Nanobody variants against a RelE/ParE family toxin

The starting design was a 123-residue nanobody (VHH) that sat against the strands and C-terminal tail of its target, a type II toxin-antitoxin system RelE/ParE family toxin. All structures and effects on binding were computed, not measured. Numbering runs sequentially along each chain, not by an antibody scheme.

Target: MSWAWEYAFGAEEAARTAPTAFLTEVERKAAELVRAAEAQYLQGRSHVGGDPKGGDITVPGGMFTYRIVVRAERVYVVQITHLGF

Starting design: EVQLVESGGGLVQPGGSLRLSCAASGFTFDYILDSWVRQAPGKGLEWVAVILPRSGQTDYVDSVKGRFTISRDNAKKSLYLQMNSLRAEDTAVYYCARVPNGGTVVSEGSFVRGQGTLVTVSS

Structure prediction before any mutation:
């Protein structure tokens, strides 16, 4: 099993500065997205390129943007936004 | 330049309802989140509701869950807040707000908002 998530495209830097409680919620949701993607794609073992899958999603304290790249078996968290007031 | 204009505020009794509207005009910038934010007299800003333009997902501060509903009309470029079962503690100036793409921590100076619309909930 190689599906996983990771921060990418500059979100790594934002994650270093965001509050821990918010990051916990982002990472919990990212793990849920990994499990959902694995369930959807593993039965066919397809490595079809050009995947537009992804979106924006709310979590407690803010939101994040993600991309699903099926060939890489990854959910990338590409932007996080924390409502800090 | 984008301008946001809130409307629909007024004086209402506890238990009443109001519907706030936000119209956007002018040059559109890339943004990732619509929100209603309020400021009670003598207090700081509080986010009340958010909606994500791309996914349609919403979230609310706990004190308004079940009573307030945020919505968008993409065709009219409008944002709405339906407020039901209003309480005295909901008295505030309400702003619609847009968070520009690329922000990682949103503070008062990092989002675009209008001039606000006053909601007063009083007997």
């Amino acid at each position: 099993m190689s599906w996983a998530w990771e921060y990418a495209f500059g979100a790594e830097e934002a994650a270093r500065t965001a509050p821990t409680a918010f990051l916990t919620e982002v990472e919990r949701k990212a793990a849920e997205l990994v499990r959902a993607a694995e369930a959807q794609y593993l039965q066919g073992r397809s490595h079809v390129g050009g995947d537009p899958k992804g979106g924006d999603i709310t979590v407690p304290g803010g939101m994040f943007t993600y991309r699903i790249v099926v060939r890489a078996e990854r959910v990338y968290v590409v932007q996080i936004t924390h409502l800090g007031f | 330049e984008v301008q946001l204009v809130e409307s629909g505020g007024g004086l209402v009794q506890p238990g009443g309802s109001l519907r706030l509207s936000c119209a956007a005009s002018g040059f559109t910038f890339d943004y990732i989140l619509d929100s209603w934010v309020r400021q009670a007299p003598g207090k700081g800003l509080e986010w009340v509701a958010v909606i994500l333009p791309r996914s349609g997902q919403t979230d609310y501060v706990d004190s308004v869950k079940g009573r307030f509903t945020i919505s968008r009309d993409n065709a009219k470029k409008s944002l709405y807040l339906q407020m039901n079962s209003l309480r005295a503690e909901d008295t505030a100036v309400y702003y619609c707000a847009r968070v520009p793409n690329g922000g990682t921590v949103v503070s008062e100076g990092s989002f675009v908002r209008g001039q606000g619309t006053l909601v007063t909930v009083s007997s």

In CDR1, I32 lay against target M63 and T81, and L33 against target M63. In CDR2, L52 covered target D56, I57, T58 and M63, while R54 formed a salt bridge with target D56. CDR3 hydrogen-bonded through its backbone to target T81, H82 and G84. Binder V37, L45, W47 and F111 surrounded the target's terminal F85.

Candidate 1 changed T to R at position 58 in CDR2 and T to N at position 104 in CDR3. Binder T58 had grazed target T58, while T104 had touched target A14 and paired backbones with target H82. The mutations were annotated as reducing predicted affinity. No reliable pose emerged, leaving the cause unresolved.

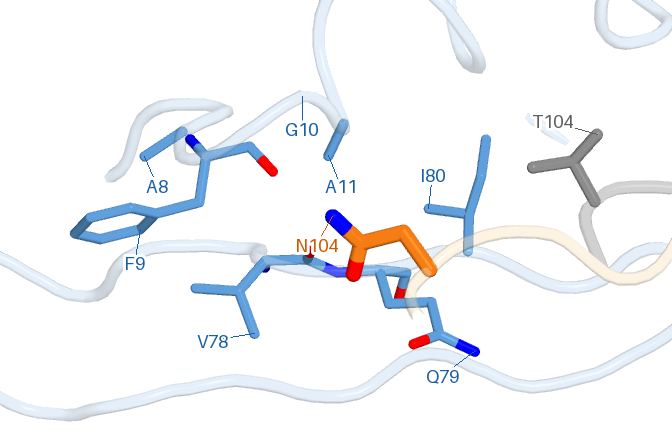
T to N at position 104, overlaid on the earlier pose, with the old side chain gray, the new one orange and target residues including F9, Q79 and I80 blue. Throughout, dashed lines are the polar contacts of just the one model drawn; the discussion ignores those that don't recur across predictions.

Candidate 2 changed P to R at position 53, a CDR2 site without stable target contact. With this mutation applied, binding was expected to strengthen, and R53 was kept. Arginine made no stable contact either, so any benefit was probably indirect, perhaps from lifting proline's constraint on the loop.

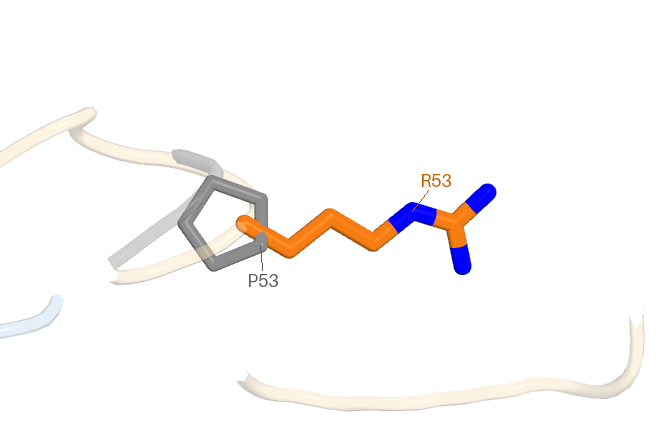
P to R at position 53, with no target residue near enough to draw.

Candidate 3 changed T to Y at position 58, which had grazed target T58, and G to I at position 103 in CDR3, whose backbone had bonded to target T81. Judged against the best design so far, its modelled hold was firmer, and both mutations were carried forward. Both sites kept their contacts. Binder R54 exchanged its salt bridge with target D56 for a backbone hydrogen bond, and binder S55 gained hydrogen bonds to the same aspartate. CDR2 may have settled better, or replacing glycine may have steadied CDR3.

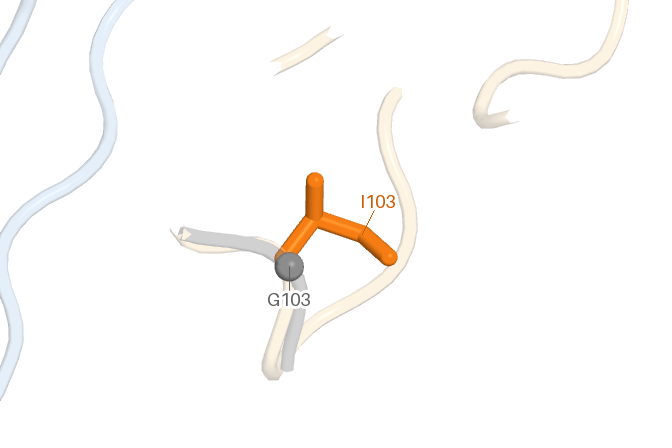
G to I at position 103, with no target residue within drawing range.

Candidate 4 changed I to Y at position 32 and I to M at position 103. I32 had rested on target M63 and T81, and the I103 backbone had bonded to that threonine. Predicted binding worsened sharply, and the binder could not be placed reliably. Tyrosine may have been too bulky, although its effect was not separated from methionine's.

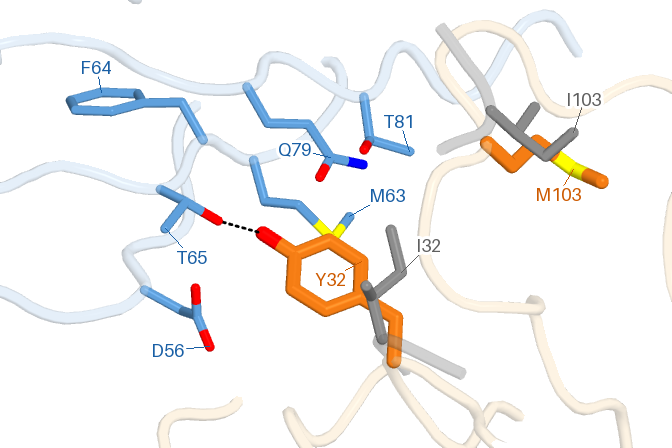
I to Y at position 32 and I to M at position 103, near target M63, T65, Q79 and T81.

Candidate 5 changed L to Y at position 33 and T to N at position 104. L33 had touched target M63, and T104 target A14 and H82. It was predicted to come out far behind the best design so far if tested. Y33 added contact with target T81, while N104 lost the pairing with target H82 and bonded to the backbone of target I80. Neighbouring CDR3 residues bonded to target Q79 and I80, suggesting that the loop had slipped into a less favorable alignment.

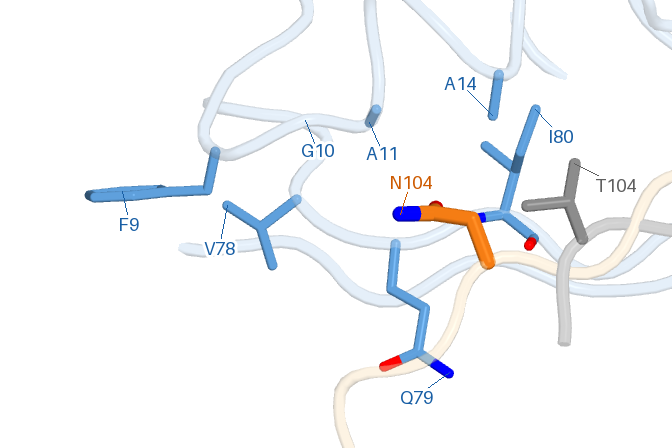
T to N at position 104, near target A14, Q79 and I80.

Candidate 6 changed L to H at position 52 and T to F at position 104. L52 had covered target D56, I57, T58 and M63, and T104 had met target A14 and H82. The computed annotation was strongly affinity-reducing, and no dependable pose was found. Polar histidine may have suited the leucine's site poorly, or phenylalanine may have crowded the target helix at A14.

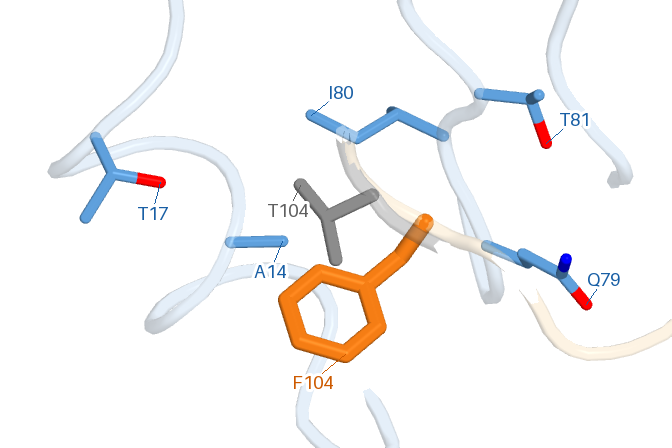
T to F at position 104, near target A14, T17 and I80.

Candidate 7 changed R to D at position 53 and S to D at position 107 in CDR3. The old residues had only brushed target D56 and F85, respectively. With both applied, binding was expected to weaken. D53 had no stable contact, and D107 stayed marginal. Binder R54 reverted to its salt bridge, and binder I32 lost target T81. Added negative charge near target D56 or the chain end may have been unfavorable.

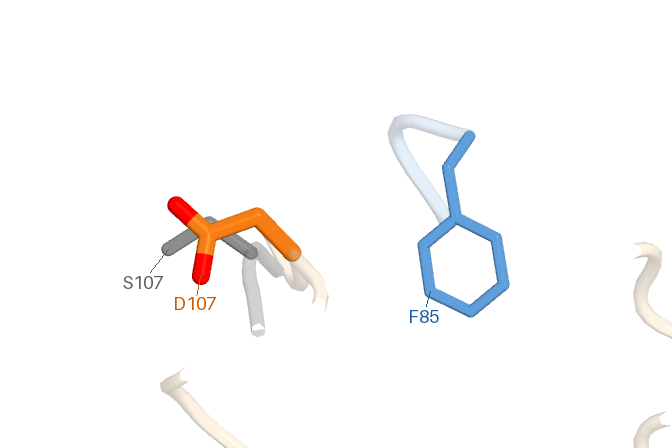
S to D at position 107, beside target F85.

Candidate 8 changed V to L at position 99 and G to S at position 102, CDR3 sites that had lightly touched target T81 and Q79, respectively. Against the best design so far, its predicted hold was much looser. Its placement was too uncertain to assign contacts, but both mutations added bulk where the loop may have had little room.

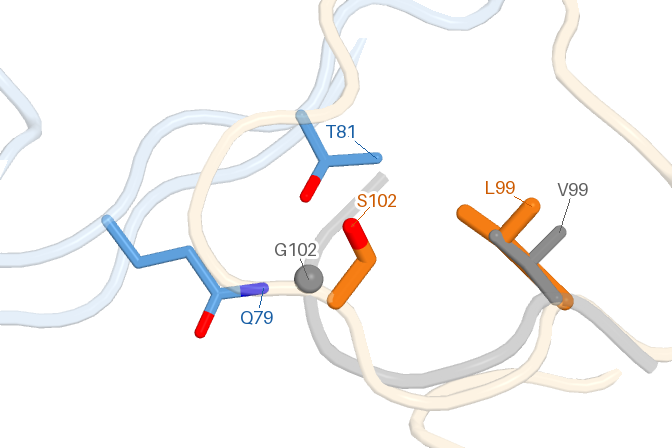
V to L at position 99 and G to S at position 102, with target Q79 and T81.

Candidate 9 changed only L to M at position 52, where leucine had covered target D56, I57, T58 and M63. Modelled binding worsened greatly. Methionine reached the same residues, but binder I32 lost target M63, and binder R54 lost its backbone bond and packing with target D56. Hydrophobicity alone was apparently insufficient, and leucine's branched shape probably helped seat its neighbours.

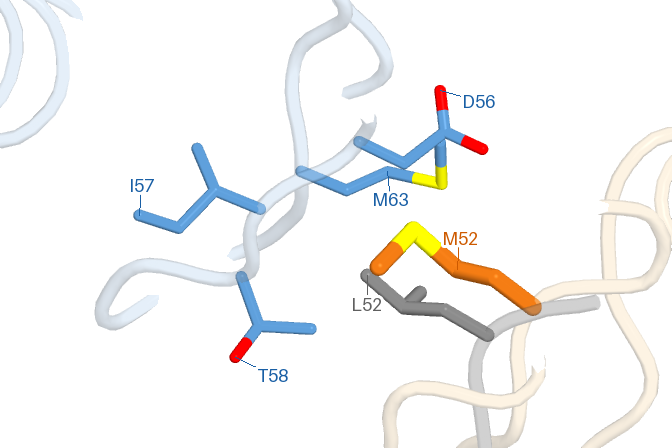
L to M at position 52, with target D56, I57, T58 and M63.

Candidate 10 changed R to N at position 53 and E to R at position 108 in CDR3. The old residues had skimmed target D56 and F85, respectively. In a test, it would be expected to finish about level with the best design so far, and it was not adopted. Neither new residue held a stable contact, although bonds around target D56 rearranged. This suggested that the earlier gain at position 53 owed more to removing proline than to adding arginine.

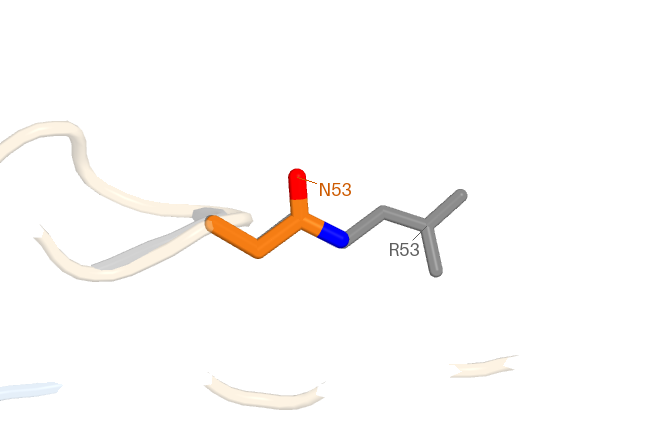
R to N at position 53, with no target residue close enough to show.

Candidate 11 changed I to H at position 32 and L to H at position 52. Both old residues had touched target M63, with I32 also reaching target T81 and L52 the target strand from D56 to T58. The pair was annotated as greatly reducing predicted affinity. No credible pose remained, plausibly because polar rings replaced both aliphatic side chains on that methionine.

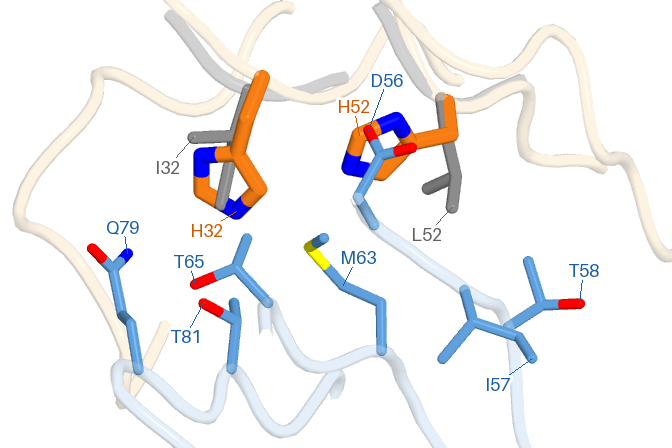
I to H at position 32 and L to H at position 52, overlaid on the earlier pose near target I57, M63 and T81.

Candidate 12 changed T to S at position 104 and V to N at position 106. Both had paired backbones with target H82, while T104 touched target A14 and V106 target L83. With these applied, the modelled interaction weakened substantially. The pose shifted, with S104 bonding to the backbone of target I80 and N106 to that of target A14, and binder L45 lost target F85. The branched originals may have kept CDR3 aligned through their nonpolar contacts.

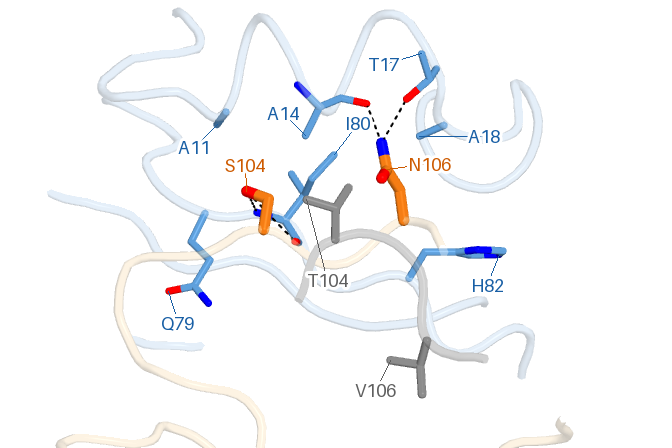
T to S at position 104 and V to N at position 106, near target A14, I80 and H82.

Candidate 13 changed S to R at position 55 in CDR2, where serine had hydrogen-bonded to target D56 through both backbone and side chain. Compared with the best design so far, its computed hold was looser. Arginine only grazed target D56 and Y66, and binder R54 lost its contacts with that aspartate. A small hydrogen-bonding group seemed to fit better than a long, positively charged one.

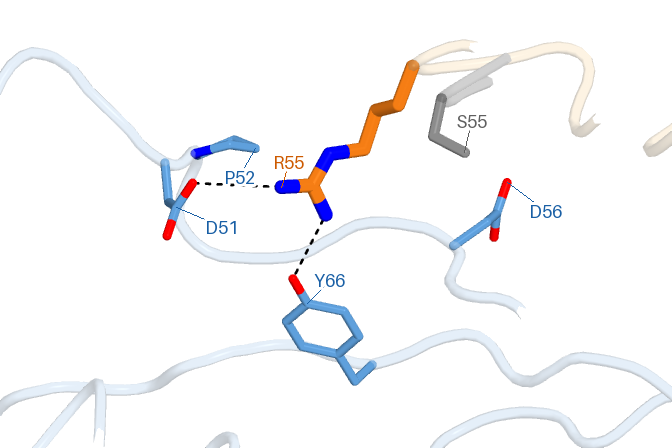
S to R at position 55, with target D51, P52, D56 and Y66.

Candidate 14 changed R to T at position 54. Arginine had lain against target G55 and D56 and bonded to the latter through its backbone. Predicted binding held about steady, and R54 was retained. Threonine preserved the backbone bond while binder S55 added contacts with target D56, suggesting that the positive charge was dispensable.

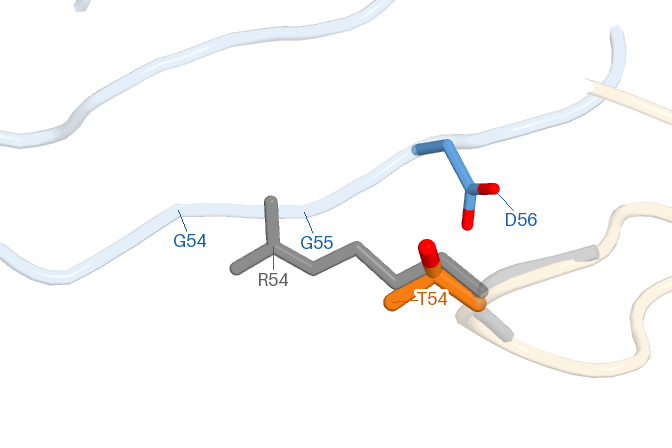
R to T at position 54, with target G54, G55 and D56.

Candidate 15 changed I to N at position 32 and L to M at position 52, replacing two residues that had shared target M63. If tested, it would be expected to fall far behind the best design so far. It yielded no trustworthy pose. M52 alone had already been costly, so any further harm from polar asparagine could not be established.

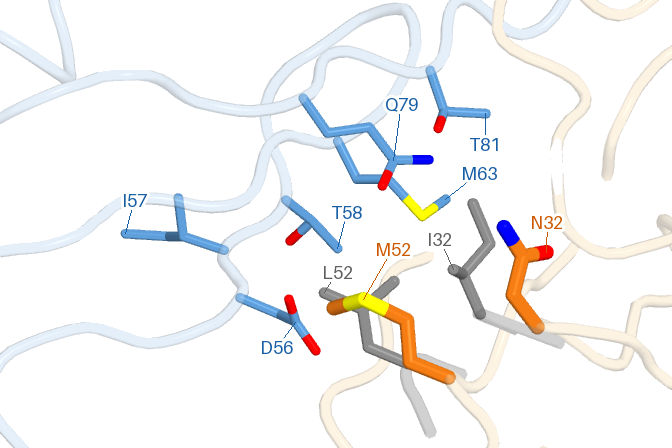
I to N at position 32 and L to M at position 52, near target I57, M63 and T81.

Candidate 16 changed I to V at position 103 and V to Y at position 105 in CDR3. The I103 backbone had bonded to target T81, and V105 had scarcely reached target H82. The computed annotation was affinity-enhancing, and both mutations were kept. V103 preserved the bond, while Y105 lay against target H82 and G84. The ring's broader surface was a plausible cause, although neither mutation was tried alone.

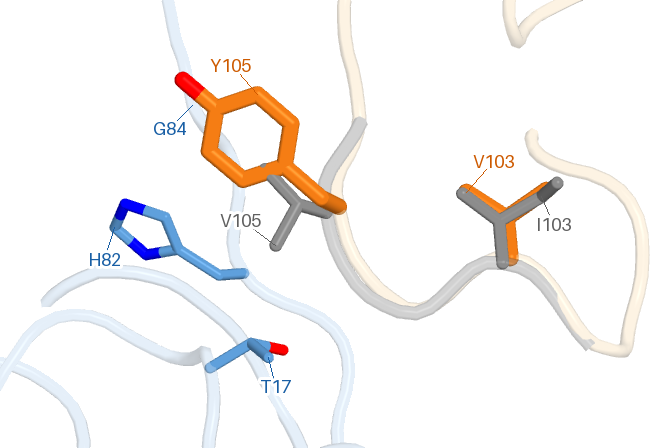
I to V at position 103 and V to Y at position 105, with target T17, H82 and G84.

Candidate 16 was the best design overall, with a confidently modelled interface and far better predicted binding than the start. Its net mutations were P to R at position 53, T to Y at position 58, G to V at position 103 and V to Y at position 105.

Final design: EVQLVESGGGLVQPGGSLRLSCAASGFTFDYILDSWVRQAPGKGLEWVAVILRRSGQYDYVDSVKGRFTISRDNAKKSLYLQMNSLRAEDTAVYYCARVPNGVTYVSEGSFVRGQGTLVTVSS

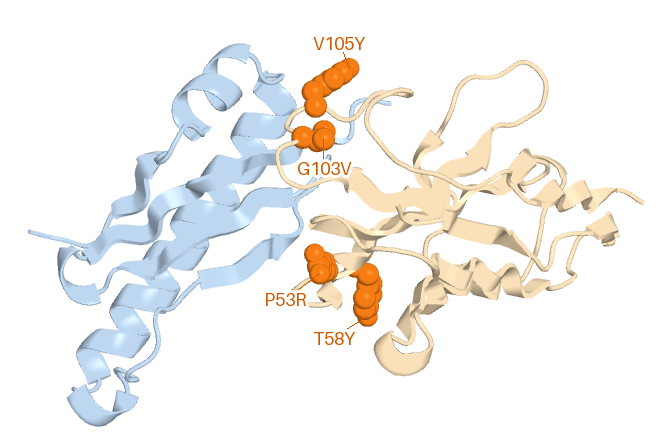
The final complex, with the target pale blue, the binder pale orange and side chains differing from the start as orange spheres.

Overall, the predictions favored branched aliphatic residues against target M63, namely leucine at binder position 52 and, on evidence from paired mutations, isoleucine at 32. At target D56 they favored a small hydrogen-bonding serine at binder position 55 and a backbone bond from 54, with something other than proline at 53. In CDR3 they favored backbone bonds along target T81, H82 and G84, with branched residues at binder positions 103, 104 and 106 and an aromatic ring at 105. Binder V37, L45, W47 and F111, which were never varied, supplied a hydrophobic pocket for target F85.

The predictions disfavored methionine at binder position 52 and arginine at 55. Paired mutations also argued, less specifically, against polar or bulky residues at 32 and 52, replacing T104 or V106, enlarging 99 and 102, and placing aspartates at 53 and 107.